A glutamine sat in the middle of the site, on a strand of the target, a VOC family protein from unclassified Shimia. The binder was a 92-residue helical minibinder. All structures and binding effects here were computed, and none was measured.

Target sequence: MALAALTNIITLSISVSDRHASAAWFEEKLGFTLRYHLDDVGWSELNTKTDGVILGMGEQAEPKPGNCVPVFGVEDMEAARSALEAANVRFDGPTQEIPEMVKLATFYDPDNNAFMLAQDLSSQ

Starting binder: SAERIARKIRRLIYLVEYLLKHGKDLTPDERRMLRAMLEALRELLEAVESGSVEISDEFEEISNEMLIKMAFILHQLFRKNGKSFNEVLAQQ

Backbone model:
Amino acid sequence: MALAALTNIITLSISVSDRHASAAWFEEKLGFTLRYHLDDVGWSELNTKTDGVILGMGEQAEPKPGNCVPVFGVEDMEAARSALEAANVRFDGPTQEIPEMVKLATFYDPDNNAFMLAQDLSSQ
Amino acid sequence: SAERIARKIRRLIYLVEYLLKHGKDLTPDERRMLRAMLEALRELLEAVESGSVEISDEFEEISNEMLIKMAFILHQLFRKNGKSFNEVLAQQ
């Protein structure tokens, strides 16, 4: 038995400069939905598209990105990237591909927190 | 098929070897991780090519999942080094 008896919930915590703006950004760009804002303590949470995975946002005047990079799956990398770029989402370099394996792309939120998209090519 | 899996493994080995040889901003921890990854990939390739493992649908699925997770790691290191998989694999 593992030493830590974990539950089936994970909260991915990032730092942002404006929690209400970031919530709207993630809702528009990635389809996340608001759980709540706790304005007195500067904390907000969004539901991601994955059951049990929550995006938590702590507010800071000058947020610094961490080293955790969440990876979200997509069925069609080109469609997802094109839609996000048309909405002025900044991507870091070209989509990287390993043939018959995967397409990967890194993008940034307004506070420079890094996220990835991954398209599985292994079954094609 | 064993051949499809072997091609994927060789592509990852090539990328890992590229970073070990040409990577400029790799930390000592990152280099140790890349060497461990290389050893694991070489062992898997040997097992696949020698026929010492049965290439079932389940083996192929688990292998593909593992190889893709290694690619997540390599993607970040390639970004850090200003190179992409695409341009490096084209040299192969």
């Amino acid at each position: 038995m593992a030493l830590a008896a974990l539950t089936n919930i994970i909260t991915l915590s990032i730092s942002v400069s404006d929690r209400h703006a970031s919530a709207a950004w993630f809702e528009e760009k990635l389809g996340f939905t608001l759980r709540y804002h706790l304005d007195d303590v500067g904390w907000s949470e969004l539901n991601t598209k994955t059951d049990g995975v929550i995006l938590g946002m702590g507010e800071q005047a000058e947020p610094k990105p961490g080293n955790c990079v969440p990876v979200f799956g997509v069925e069609d990398m080109e469609a997802a990237r094109s839609a996000l770029e048309a909405a002025n989402v900044r991507f870091d370099g070209p989509t990287q591909e390993i043939p018959e394996m995967v397409k990967l792309a890194t993008f940034y939120d307004p506070d420079n927190n890094a996220f990835m998209l991954a398209q599985d090519l292994s079954s094609q | 098929s064993a051949e499809r899996i072997a091609r994927k493994i060789r592509r990852l080995i090539y990328l890992v070897e590229y970073l070990l040889k040409h990577g400029k901003d790799l930390t000592p921890d990152e280099r140790r991780m890349l060497r461990a990854m290389l050893e694991a990939l070489r062992e898997l390739l040997e097992a696949v090519e020698s026929g010492s493992v049965e290439i079932s649908d389940e083996f192929e699925e688990i292998s593909n999942e593992m190889l893709i997770k290694m690619a997540f790691i390599l993607h970040q290191l390639f970004r850090k080094n200003g190179k992409s998989f695409n341009e490096v694999l084209a040299q192969q």

That glutamine, target Q96, initially met binder H75, S84 and F85. Each mutant was made from the best design so far, called the parent, and compared with it.

## Mutant 1

With L to D at position 15 and L to F at position 89, the predicted interface was worse. Binder L15 had rested against target I98, which aspartate only grazed, plausibly a poor match of charge to hydrocarbon. F89 found no lasting partner. The parent stayed.

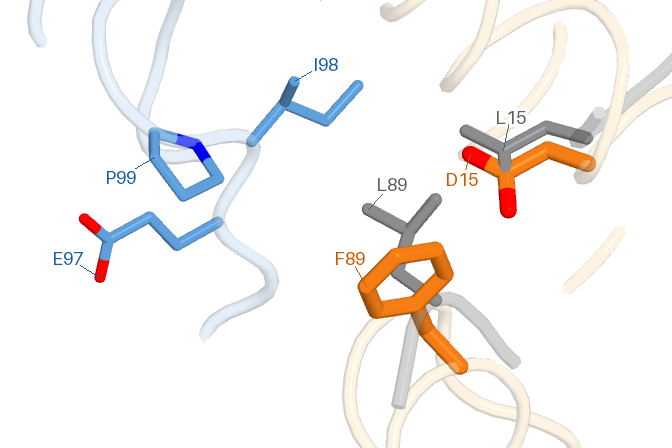
Substitutions at 15 and 89 near target E97, I98 and P99, with old side chains gray, new ones orange and target residues blue. Throughout, dashed lines are the polar contacts of just the one model drawn; the text goes by what most predictions agree on, which may be fewer bonds.

## Mutant 2

The likely effect of K to L at position 8, I to H at position 68 and F to N at position 85 was much weaker predicted binding. The original residues had covered much of target Q96 to V102. The discarded mutant could not be placed reliably, so its contacts remained uncertain.

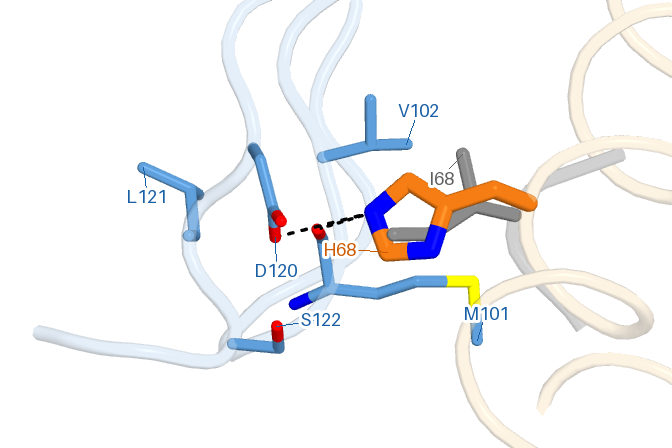
I to H at position 68, near target M101, V102 and D120.

## Mutant 3

Against the parent, S to T at position 84 with N to Q at position 86 was predicted to bind tighter, and both were kept. In the binder's loop, T84 reached target P94, perhaps through its extra methyl. Binder Q86 preserved hydrogen bonds to the target backbone at T95 and E97 while adding contact with Q96.

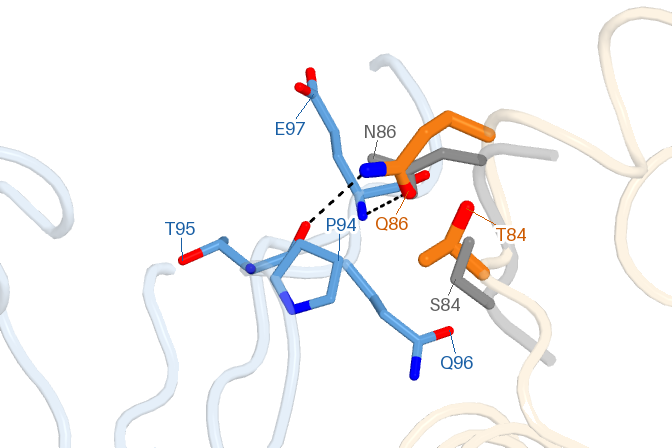
Substitutions at 84 and 86 beside target P94 to E97.

## Mutant 4

Together, F to L at position 78 and T to E at position 84 appeared to strongly disfavor modelled binding, and were dropped. Both positions kept their partners, and although binder H75 lost target A105, the contacts did not explain so large a fall.

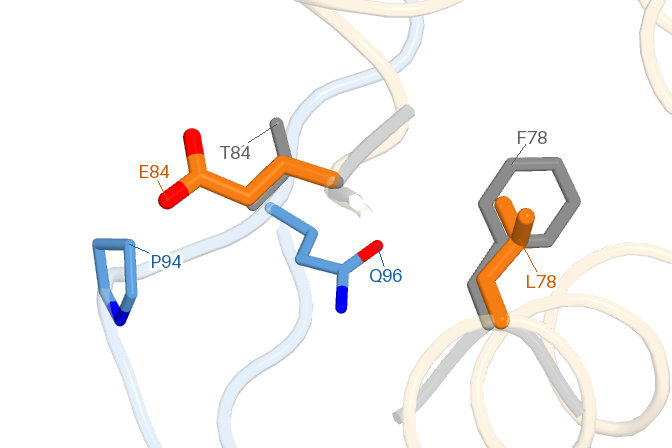
Substitutions at 78 and 84 near target P94 and Q96, with the parent overlaid on the new pose.

## Mutant 5

For L to F at position 67 with F to M at position 72, the computed interface was better. On binder helix 3, F67 still met target M101, while M72 retained target V71 and L104 but lost A118. Binder I68 gained target D120, suggesting a subtly altered fit. Both were carried forward.

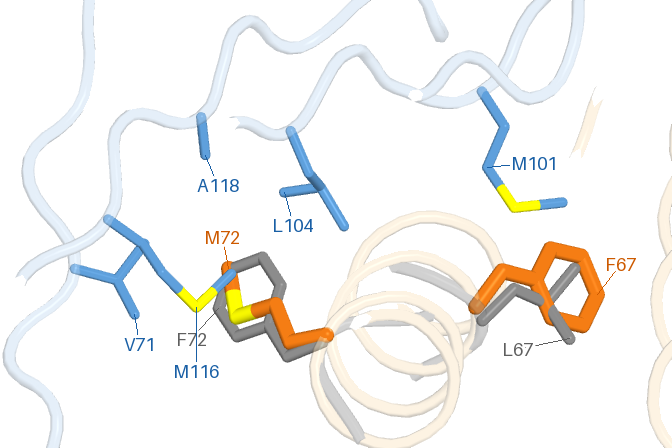
Substitutions at 67 and 72 among target V71, M101, L104 and A118.

## Mutant 6

The expected effect of R to E at position 79 and K to N at position 83 was far weaker binding. Binder R79 had formed a salt bridge with target D92 and a hydrogen bond with Y108. Glutamate bonded to target T106 but put a negative charge beside D92, probably causing repulsion. Position 83 remained peripheral, and the parent stood.

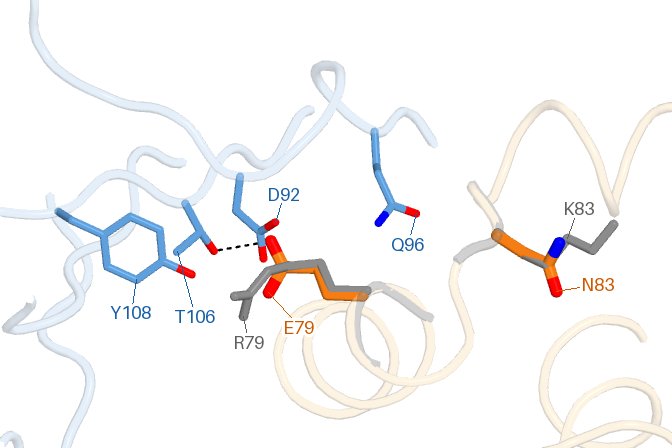
Substitutions at 79 and 83 near target D92, Q96, T106 and Y108.

## Mutant 7

Compared with the parent, F to Q at position 67 with L to M at position 89 was predicted to bind more weakly. Binder M89 gained target I98, and Q67 still touched target M101, though an amide may suit that greasy neighbor less than a ring. Neither was kept.

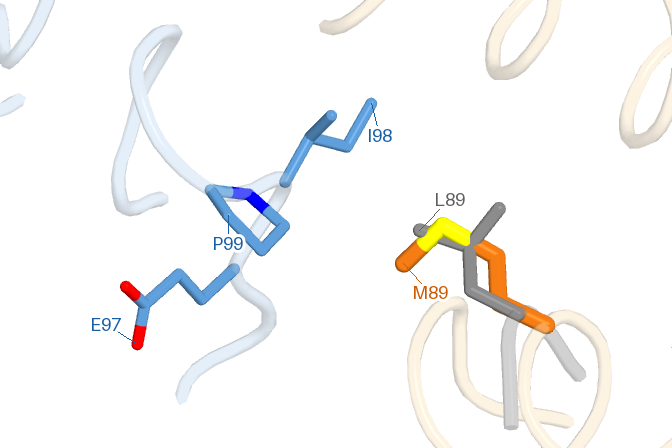
L to M at position 89, beside target E97, I98 and P99.

## Mutant 8

As a set, L to F at position 12, H to Q at position 75 and F to I at position 78 sharply disfavored predicted binding and were rejected. Binder H75 had hydrogen-bonded to target Q96 and T106. Glutamine lost both bonds and contact with target A105 and M116, possibly outweighing F12's new reach to target I98.

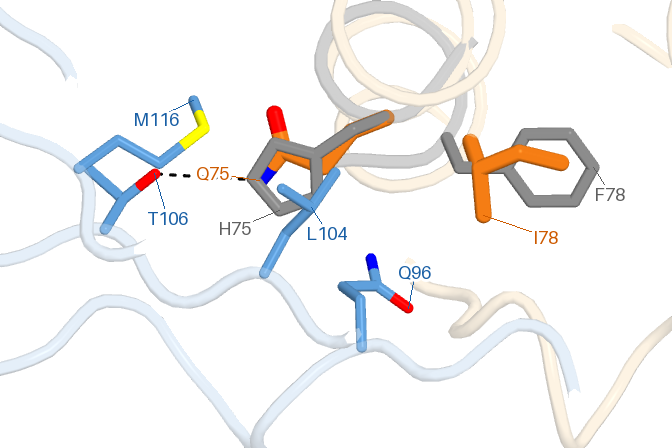
Substitutions at 75 and 78 near target Q96, L104 and T106, with the parent overlaid on the new pose.

## Mutant 9

With H to V at position 75, R to N at position 79 and Q to H at position 86, the modelled interface was much worse. Valine's side chain could not hydrogen-bond, N79 lacked the salt bridge to target D92, and H86 lost the bonds to target T95 and E97. Any of these could have contributed. The parent remained.

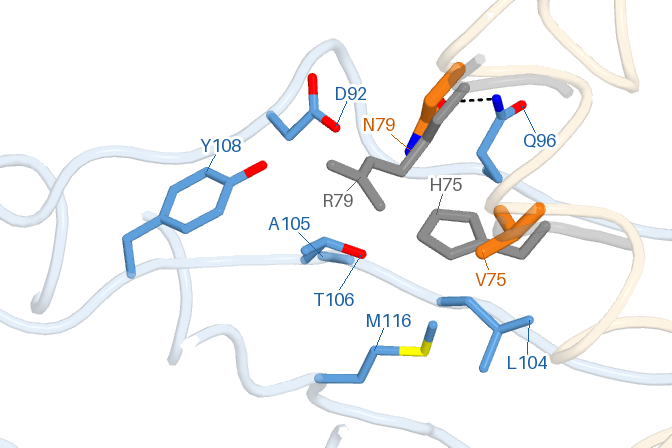
Substitutions at 75 and 79 among target D92, Q96 and T106.

## Mutant 10

The predicted effect of M to R at position 33 and E to I at position 65 was stronger binding, giving a new parent. Neither position had held a steady contact. Now R33, on helix 2, hydrogen-bonded to the target backbone at V41 and G42, and I65 lay against target Y36. The broader interface probably helped.

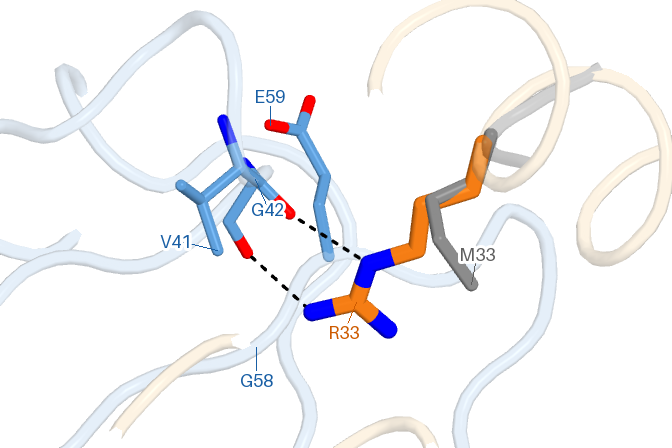
M to R at position 33, near target V41, G42 and E59, with the parent overlaid on the new pose.

## Mutant 11

Against that parent, R to H at position 7 with F to W at position 67 was computed to bind far more weakly. Binder helix 1 lost R7's salt bridge to target E100. W67 still met target M101, but binder R33 lost its bonds to target V41 and G42, hinting at a shifted fit. Both were dropped.

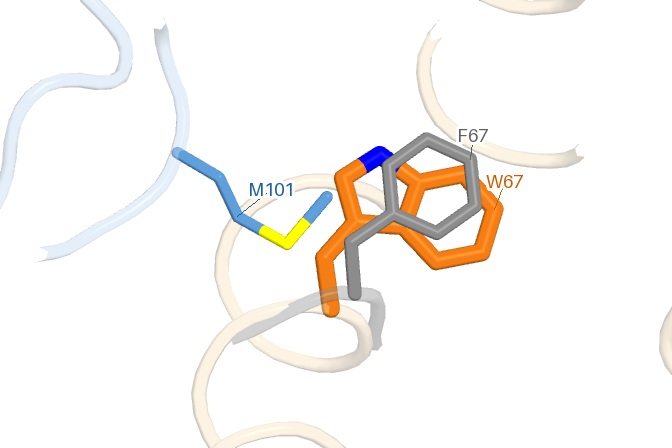
F to W at position 67, beside target M101.

## Mutant 12

Jointly, F to L at position 85 and Q to L at position 86 appeared to greatly disfavor modelled binding. L85 kept the ring's partners, though perhaps with less surface. L86 bonded to target E97 through its backbone but lacked the amide that had gripped the target's T95 and E97. Neither was retained.

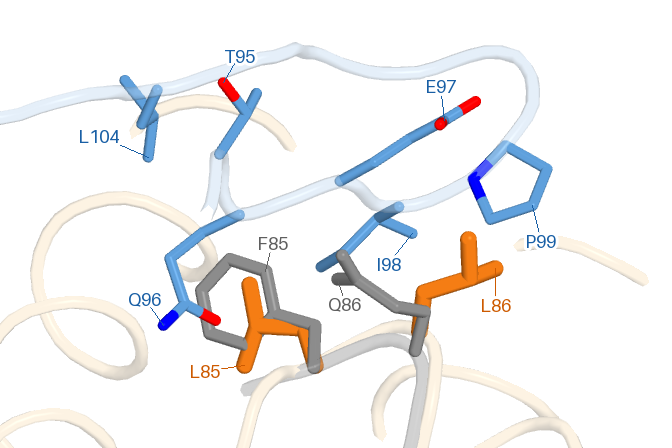
Substitutions at 85 and 86 along target T95 to P99.

## Mutant 13

For R to F at position 7, I to P at position 73 and L to K at position 89, the predicted interface was far worse. Position 7 again lost target E100, although binder R4 picked it up. Proline gave up target V41 and may have strained helix 3, while K89 made no stable contact. The parent held.

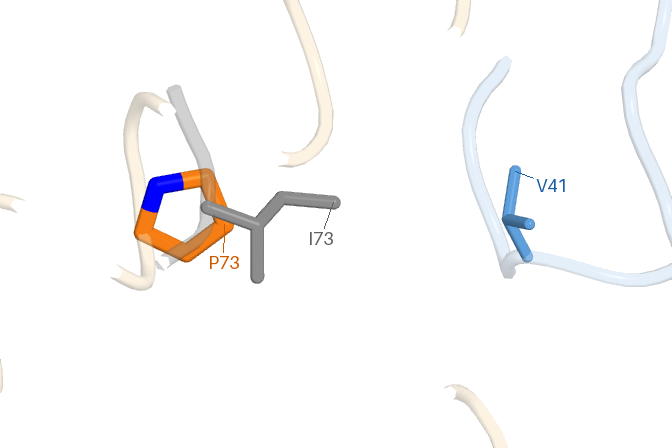
I to P at position 73, near target V41.

## Mutant 14

The expected effect of A to R at position 36, H to Y at position 75 and Q to P at position 76 was stronger binding, and all were kept. R36 reached beyond alanine to bond with the target backbone at D39. Y75 lay against target Q96, L104 and M116 and hydrogen-bonded to both backbone and side chain of T106, suggesting that a polar ring suited this spot. P76 had no steady partner.

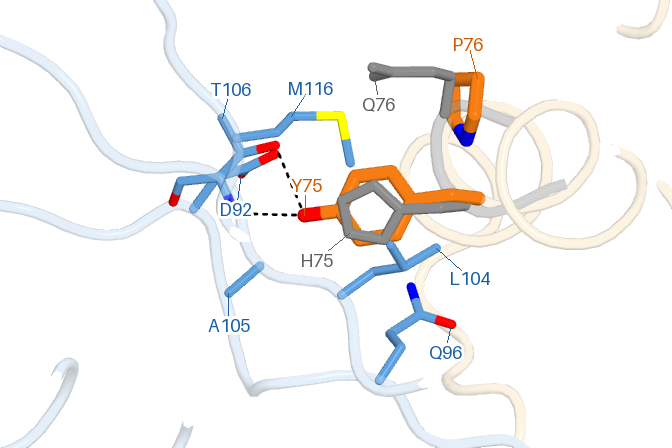
Substitutions at 75 and 76 among target Q96, L104, T106 and M116.

## Mutant 15

Relative to the parent, M to A at position 66, F to L at position 67 and F to A at position 85 gave much weaker predicted binding. A66 lost target V41, L67 scarcely reached target M101, and A85 kept only its backbone bond to target Q96. Reduced hydrophobic packing seemed the likely cause, and the mutant was discarded.

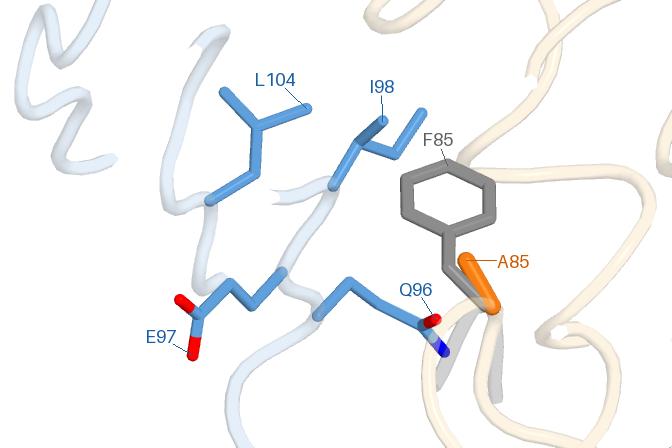
F to A at position 85, beside target Q96, E97 and I98.

## Mutant 16

Taken together, A to K at position 40, I to E at position 62 and I to R at position 73 appeared to favor modelled binding and were kept. Where isoleucine had only brushed the target, R73 hydrogen-bonded to its backbone at V41, G42 and E59. It took those partners from binder R33, which turned to target D39. K40 still touched target D40, and E62 made no lasting contact.

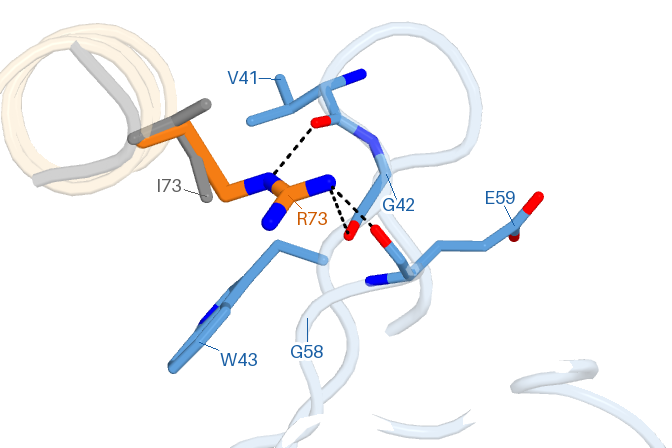
I to R at position 73, among target V41, G42, G58 and E59.

## What the predictions favored

Mutant 16 was the best design overall, with a confidently modelled interface and far better predicted binding than the start.

Final binder: SAERIARKIRRLIYLVEYLLKHGKDLTPDERRRLRRMLEKLRELLEAVESGSVEISDEFEEESNIMFIKMAMRLYPLFRKNGKTFQEVLAQQ

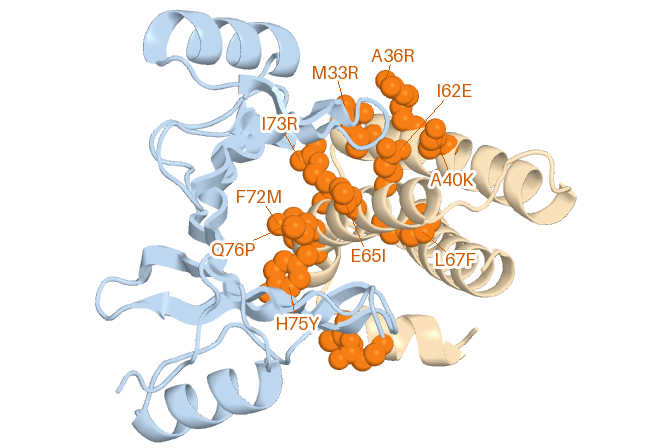
The final complex, with target pale blue, binder pale orange and side chains changed from the start as orange spheres.

Substitutions always came in groups, so individual preferences remained inferences. Around target Q96, the predictions favored a hydrogen-bonding ring at binder position 75, threonine at 84, phenylalanine at 85 and an amide at 86. They favored hydrophobic binder residues at 15, 65, 66, 67 and 72, facing target I98, Y36, V41, M101 and L104 respectively. Arginine suited binder positions 7 and 79, opposite target E100 and D92, and positions 33, 36 and 73, where it could donate hydrogen bonds to exposed target backbone.

The predictions argued against acids at binder positions 15, 79 and 84, losing the ring at 75, shrinking the side chains at 66, 67 and 85, and tryptophan at 67. Proline appeared in a losing mutant at 73 but was tolerated at 76, where it replaced a residue with little target contact.